A glutamate on a helix of the target, a nucleotide kinase, takes hydrogen bonds from the backbone of three consecutive residues in a nanobody's CDR2 loop. Every complex here is a model, and every binding outcome is a prediction rather than a measurement.

Target: MNALDTQVGGSHYKNMRFQPIELISLLGLDFFQGNVVKYVSRHHEKGGREDLDKARHYCQLAMSYGYGRERLPTKAQTARIAVFVSMNSLPAYTAKRFSRLISEGLMCRNWDLAMEIIDEITQGYDAQACSTDN

Starting nanobody: QVQLQESGGGLVQAGGSLRLSCAASGRDFRAYSMAWFRQTPGKEREFVAAIFAYRGSTLYADSVKGRLTISRGNAKNTVSLQMNVLKPDDTAVYYCAAKGVGSSAKYDYWGQGTQVTVSS

Predicted complex (target, then binder):
Amino acid sequence: MNALDTQVGGSHYKNMRFQPIELISLLGLDFFQGNVVKYVSRHHEKGGREDLDKARHYCQLAMSYGYGRERLPTKAQTARIAVFVSMNSLPAYTAKRFSRLISEGLMCRNWDLAMEIIDEITQGYDAQACSTDN
Amino acid sequence: QVQLQESGGGLVQAGGSLRLSCAASGRDFRAYSMAWFRQTPGKEREFVAAIFAYRGSTLYADSVKGRLTISRGNAKNTVSLQMNVLKPDDTAVYYCAAKGVGSSAKYDYWGQGTQVTVSS
């Protein structure tokens, strides 16, 4: 039995949700890349814009302190990213951008592109707020 | 230092069209994301449309989707907002805004605004 099978908490985890740590491990993401994935994958359920600001900040930290080589995900890794998006019901602005954020931003170490994609997701709050019925 | 100047505002009848332009000076805007915001008296500025620097992707407020189109003339350091099928609710002061990718999450540069008035 692995740590994910013994999770403590509410029934939320019993819905077989694909956890960020599983995706981070499968992709071999470093501390900075992993924190970006964590905050971008949860902002809609917890911190909203603040989580996106944190994700953006980790991109800036990676520019200053991160080291590593650019790489692309394999076809198998790309498929796992798509499963993660589906299983976690990411909001439309995030879902449409999540694979590109990881593959072209984070794994390619294009931090300006990664921050721009995060800014696109953040702007989605403004775009959708104008259409909210009351 | 960056300066933004809107133009093309005016009075138009409902159902009509108008094209706003934003000219940027003092700097090469190819590295800047550009947006349009609008404001009516007594309300906070609201987002209208953006065009992003690296991908050239566009984003629209749901209230204007399908009617407004943002585009960029990078060689001329301009961004335009084509406004079609205008409604009285589109009456507002329209502001052009810019931000640099990589340094700020906020729009740091703003124009003076151009008035759009849509009569019924």
């Amino acid at each position: 039995m692995n740590a994910l099978d013994t999770q403590v908490g509410g029934s939320h985890y019993k819905n077989m949700r694909f956890q960020p740590i599983e995706l981070i491990s499968l992709l071999g993401l470093d501390f900075f890349q992993g924190n970006v994935v964590k905050y971008v994958s949860r902002h809609h359920e917890k911190g909203g814009r603040e989580d996106l600001d944190k994700a953006r900040h980790y991109c800036q930290l990676a520019m200053s302190y991160g080291y590593g080589r650019e790489r692309l995900p394999t076809k198998a890794q790309t498929a796992r990213i798509a499963v993660f998006v589906s299983m976690n019901s990411l909001p439309a602005y995030t879902a449409k951008r999540f694979s590109r954020l990881i593959s072209e931003g984070l794994m390619c170490r294009n931090w300006d592109l990664a921050m721009e994609i995060i800014d696109e997701i953040t702007q989605g709050y403004d775009a959708q707020a104008c259409s909210t019925d009351n | 230092q960056v300066q933004l100047q809107e133009s093309g505002g005016g009075l138009v009848q409902a159902g009509g069209s108008l094209r706003l332009s934003c000219a940027a000076s003092g700097r090469d805007f190819r590295a800047y994301s550009m947006a349009w915001f609008r404001q009516t008296p007594g309300k906070e500025r609201e987002f209208v449309a953006a065009i992003f620097a690296y991908r050239g992707s566009t984003l629209y407020a749901d209230s204007v989707k399908g009617r407004l189109t943002i585009s960029r003339g990078n060689a001329k350091n301009t961004v335009s907002l084509q406004m079609n099928v205008l409604k009285p609710d589109d009456t507002a002061v329209y502001y052009c805004a810019a931000k640099g990718v990589g340094s700020s999450a906020k729009y740091d540069y703003w124009g003076q605004g151009t008035q759009v008035t849509v009569s019924s």

That glutamate is Glu116, flanked by Asp112, Asp119 and Glu120. Numbering is sequential along each chain. Mutations always belong to the binder, and each variant is made from, and compared with, the current lead, initially the starting nanobody.

## Variant 1

Problem: Ser57 in CDR2 hydrogen-bonds to target Glu120. Does S57Q weaken the interaction?

Solution: Yes, the predicted interaction is far weaker. No reliable pose emerges; perhaps a longer side chain lacks room beside binder Arg55.

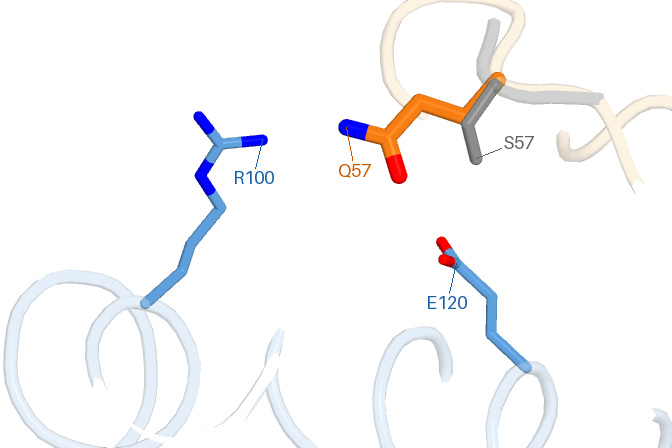
S57Q near Arg100 and Glu120, with the old side chain gray, the new one orange and target residues blue. The close-ups each come from a single predicted structure, whose polar contacts are dashed; the description keeps to bonds found in a majority of the models.

## Variant 2

Problem: In CDR2, Phe52 packs against target Glu116 and Glu120, Tyr54 against Asp112, Leu113 and Glu116, and Ser57 bonds to Glu120. CDR3's Ser104 makes a backbone bond to target Arg56. Are F52S, Y54A, S57G and S104Y likely to hurt?

Solution: Yes, they likely hurt badly. The model cannot place the binder with confidence. Losing two rings plausibly strips away packing, though no mutation is isolated.

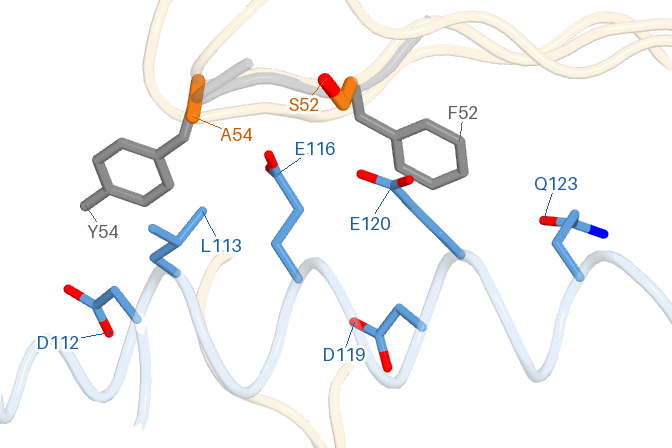
Y54A and F52S near Asp112, Leu113, Glu116 and Glu120.

## Variant 3

Problem: Arg55 in CDR2 forms a salt bridge with target Glu120, despite lying near the like-charged Arg100. What is the binding outcome of R55W?

Solution: A large predicted reduction. The pose is uncertain, but a bulky, uncharged ring may suit this polar spot poorly.

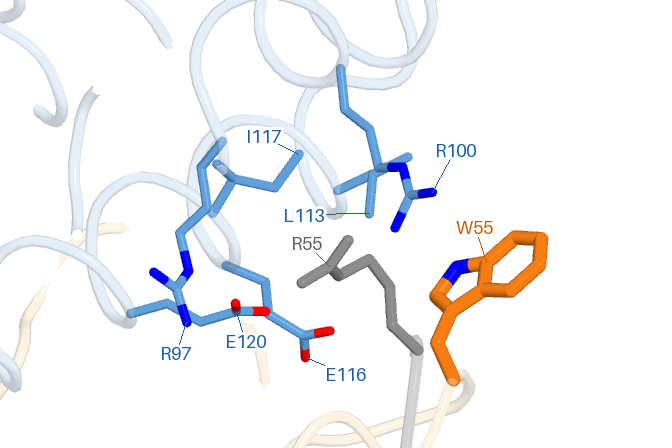
R55W near Arg100, Glu116 and Glu120.

## Variant 4

Problem: Tyr54 hydrogen-bonds to target Asp112, and CDR3's Lys99 pairs with Asp119. After Y54D and K99N, does the binder attach better?

Solution: No, it is predicted to attach far less well, with no dependable pose. Adding negative charge and removing positive charge could each be costly against an acidic helix.

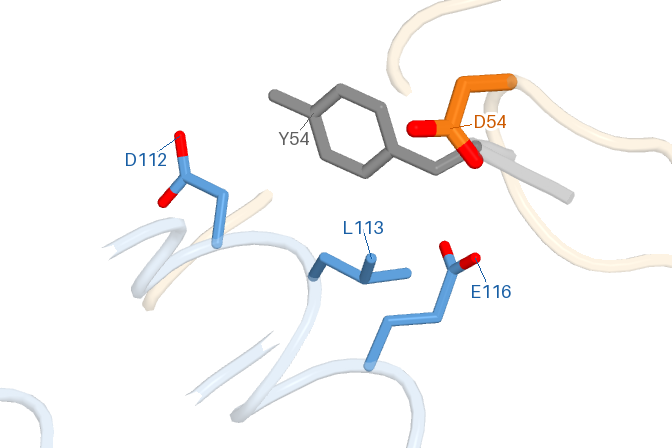
Y54D near Asp112, Leu113 and Glu116.

## Variant 5

Problem: Phe52 lies against target Glu116 and Glu120. With F52W, is binding tightened or loosened?

Solution: Greatly loosened, by the look of the prediction. No clear arrangement is found. Being aromatic seems insufficient; the larger ring may not fit.

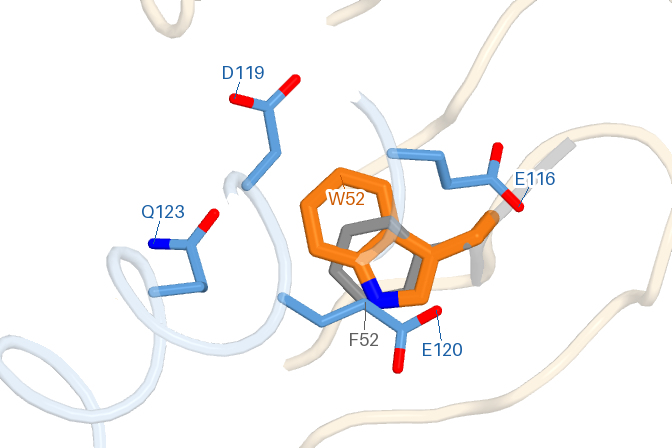
F52W near Glu116, Asp119 and Glu120.

## Variant 6

Problem: CDR1's Ser33 grazes target Glu116, where Phe52 packs, while CDR3's Gly102 and Ser103 brush Arg56 and Gln60. Do S33N, F52K, G102A and S103L weaken the interaction?

Solution: Yes, the modelled interaction weakens sharply, and the pose is unresolved. Lysine's charge may be no substitute for the ring, but four mutations obscure the cause.

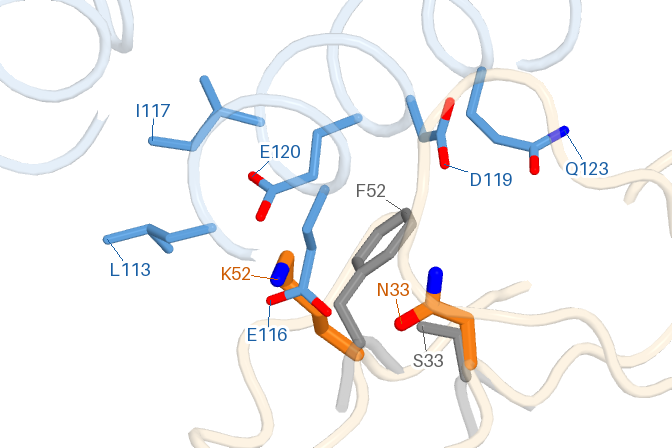
F52K and S33N near Glu116 and Glu120.

## Variant 7

Problem: Arg55 pairs with target Glu120, and CDR3's Val101 rests on Asp112. Are R55K and V101A likely to hurt?

Solution: Yes, they likely hurt a great deal, leaving no trustworthy pose. Lysine keeps the charge, so its different geometry or the trimming of valine may be responsible.

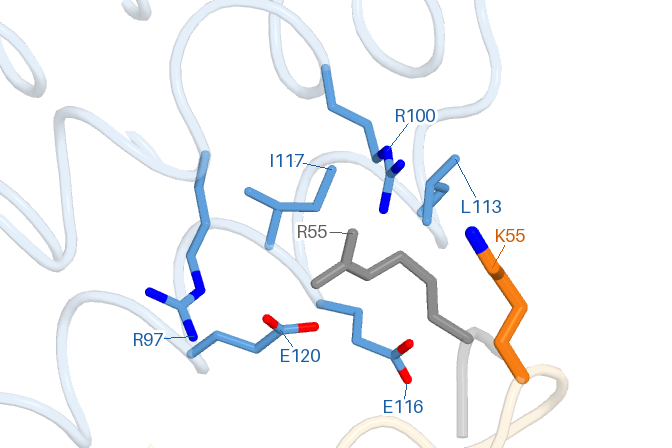
R55K near Arg100, Glu116 and Glu120.

## Variant 8

Problem: In CDR3, Gly100 has no lasting target contact, and Val101 packs against Asp112. What is the outcome of G100N and V101Y?

Solution: A predicted improvement, making this the current lead. Tyr101 keeps that packing and adds a backbone bond to target Arg56. Binder Phe52 gains contact with Asp119, while framework Ala61 leaves Cys130. Asn100 makes no lasting contact but might steady the loop; either mutation could matter.

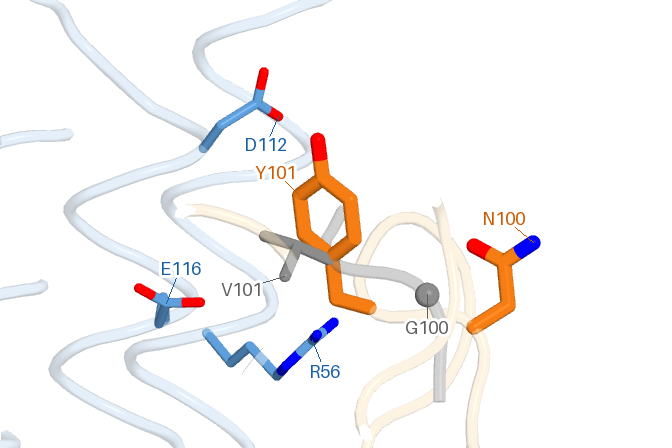
V101Y and G100N near Arg56, Asp112 and Glu116.

## Variant 9

Problem: Tyr54 now hydrogen-bonds to target Asn110 and packs against it, Asp112, Leu113 and Glu116. After Y54L, does the binder attach better?

Solution: Yes, it is predicted to attach better, and becomes the current lead. Leu54 loses the Asn110 and Leu113 contacts but keeps the rest, including a backbone bond to Glu116. Binder Arg55 and Lys99 gain packing against their partners Glu120 and Asp119, suggesting that a compact hydrophobic residue lets the binder settle closer.

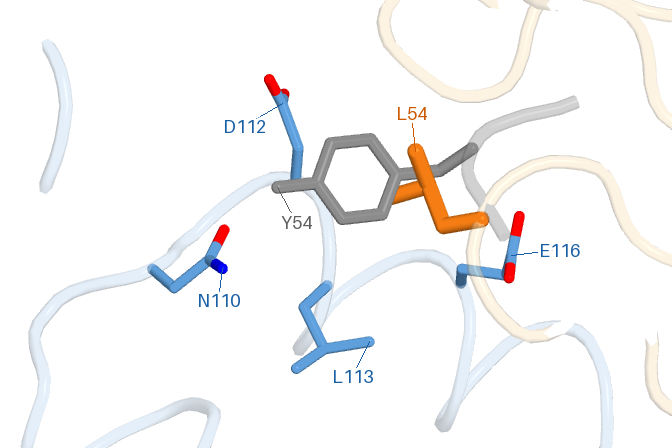
Y54L near Asn110, Asp112, Leu113 and Glu116.

## Variant 10

Problem: Ser57 still bonds to target Glu120. With S57H, is binding tightened or loosened?

Solution: Much loosened, going by the model, which settles on no convincing pose. As with glutamine, crowding beside binder Arg55 is a possible reason.

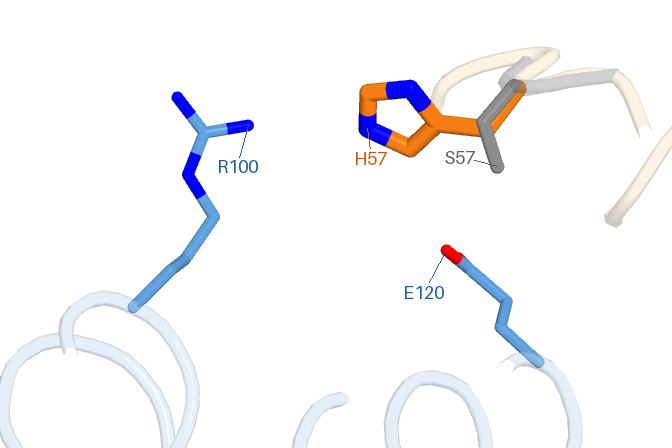
S57H near Arg100 and Glu120.

## Variant 11

Problem: Ser57 bonds to target Glu120, and Tyr101 contacts Arg56 and Asp112. Do S57N and Y101R weaken the interaction?

Solution: Yes, the computed interaction is much weaker, and the placement is doubtful. Position 57 may again be crowded, or the new arginine may repel target Arg56.

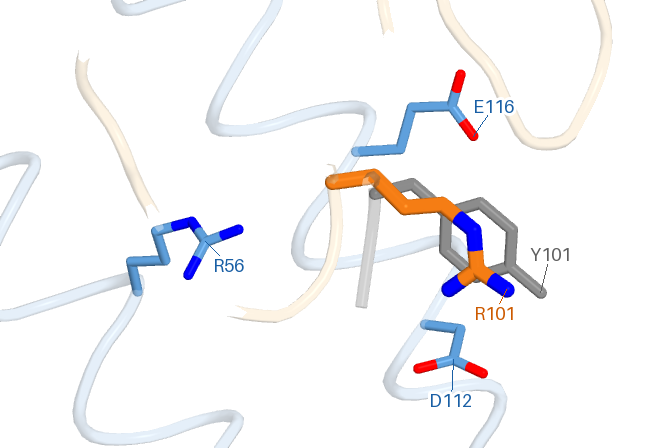
Y101R near Arg56, Asp112 and Glu116.

## Variant 12

Problem: Arg55 pairs with target Glu120 but lies near Arg97 and Arg100. Ser57 bonds to Glu120, Tyr101 contacts Arg56 and Asp112, and Gly102 skims Asp112 and Met115. Are R55S, S57H, Y101V and G102A likely to hurt?

Solution: No, they should actually help, and this becomes the current lead. Ser55 hydrogen-bonds to Glu116 and Glu120, and through its backbone to Arg100. His57 bonds to both Arg100 and Glu120. Val101 keeps tyrosine's contacts and adds Met115 and Glu116, while Ala102 only grazes Asp112. Binder Ser33 gains a bond to Glu116, though Phe52 loses some packing.

Histidine alone fares poorly in variant 10, so context matters. Shrinking Arg55 plausibly makes room for it and relieves repulsion, although these four mutations cannot be credited separately.

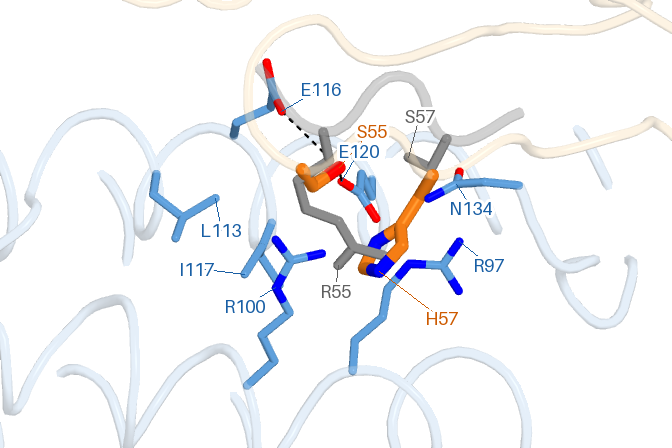
R55S and S57H near Arg97, Arg100, Glu116 and Glu120.

## Variant 13

Problem: Ser33, Phe52, Ala53 and Leu54 all contact target Glu116. What is the outcome of S33F, F52W, A53G and L54Q?

Solution: A steep predicted reduction, without a credible pose. F52W already does badly alone, and phenylalanine at 33 cannot make serine's hydrogen bond.

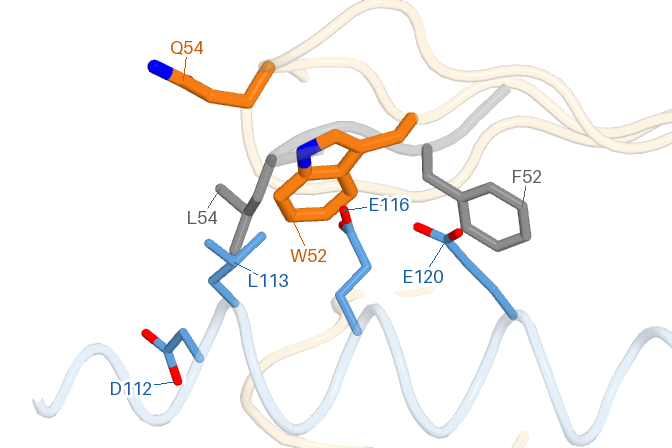
F52W and L54Q near Asp112, Leu113, Glu116 and Glu120.

## Variant 14

Problem: Phe52, Ala53 and Leu54 line target Glu116, while CDR2's Gly56 makes no regular contact. After F52N, A53H, L54M and G56Y, does the binder attach better?

Solution: No, it is expected to attach far less well. The pose is undetermined, but losing the ring and enlarging two small residues could distort the loop.

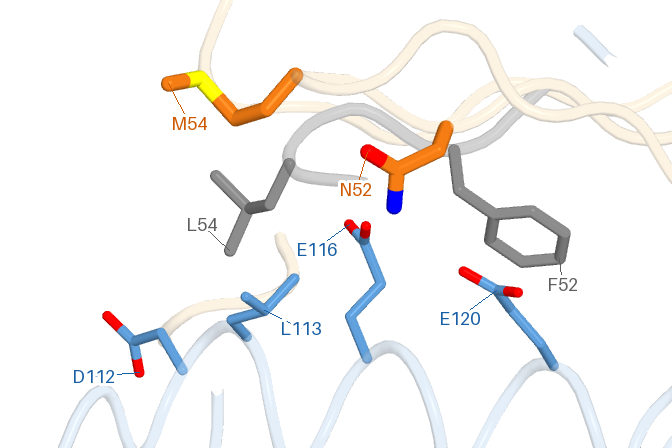
L54M and F52N near Asp112, Leu113, Glu116 and Glu120.

## Variant 15

Problem: Leu54 and Val101 pack against target Asp112 and Glu116, while Ser55 and His57 bond to Arg100 and Glu120. With L54Y, S55R, H57S and V101Y, is binding tightened or loosened?

Solution: Greatly loosened, according to the model. The binder shifts. Arg55 pairs with target Glu104 instead of Glu120 and again nears Arg100. Tyr54 regains Asn110, but Ser57 bonds only to Glu120, Tyr101 lacks valine's extra packing, and Ser33 loses its bond to Glu116. New contacts elsewhere apparently fail to replace the polar network.

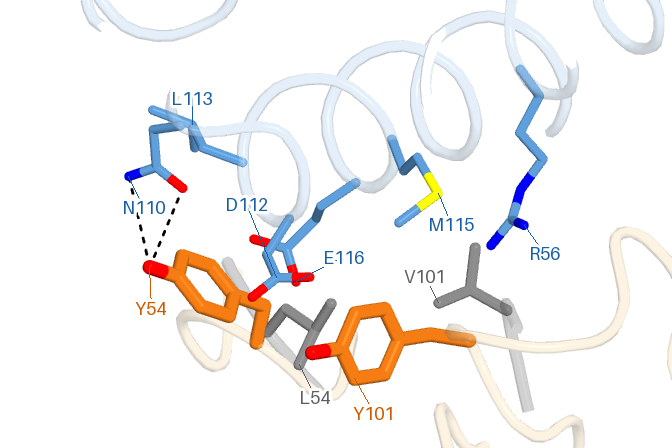
L54Y and V101Y near Arg56, Asn110, Asp112 and Glu116.

## Variant 16

Problem: Ala102 in CDR3 only brushes target Asp112. Does A102L weaken the interaction?

Solution: No, the predicted interaction is essentially unaffected, and the current lead stays. Leu102 packs against Asp112 as Val101 loses that contact, seemingly an even trade.

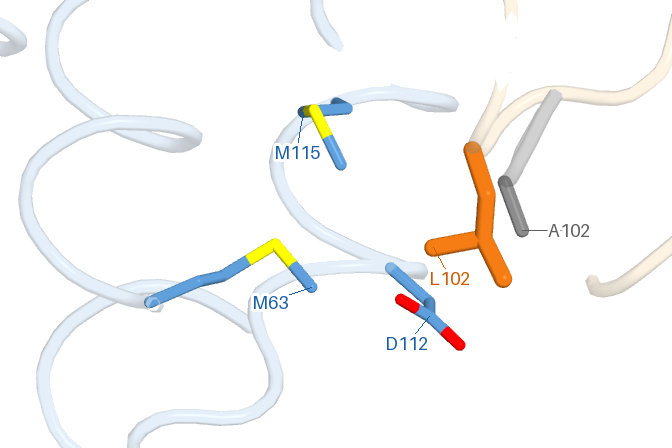
A102L near Met63, Asp112 and Met115.

## What the target wants

The best design is variant 12, carrying Y54L, R55S, S57H, G100N and G102A. It is predicted to bind far better than the start, with a confidently modelled interface.

Final nanobody: QVQLQESGGGLVQAGGSLRLSCAASGRDFRAYSMAWFRQTPGKEREFVAAIFALSGHTLYADSVKGRLTISRGNAKNTVSLQMNVLKPDDTAVYYCAAKNVASSAKYDYWGQGTQVTVSS

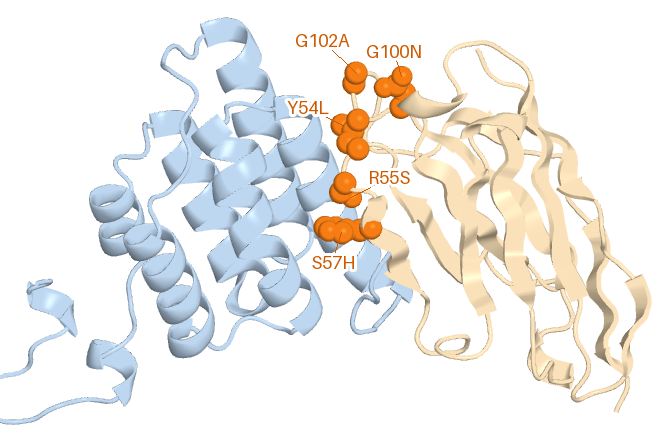
The final complex, target pale blue and binder pale orange, with side chains that differ from the start as orange spheres.

The predictions favor a CDR2 backbone wrapped around target Glu116, with phenylalanine at 52, compact hydrophobic leucine at 54, and Ser33 bonding from CDR1. They favor small, polar Ser55 together with His57, both linking target Arg100 and Glu120.

In CDR3, the favored design keeps Lys99 paired with target Asp119, Val101 packed against the helix, backbone bonds to Arg56, and Tyr107 bonded to Gln123. Framework Phe47 and Asp62 hold the far end near target Ala127. Position 102 accepts alanine or leucine.

The predictions discourage replacing Phe52, putting tryptophan at 55, and enlarging position 57 while Arg55 remains. Positive charge is not automatically welcome, probably because this acidic helix is bordered by arginines.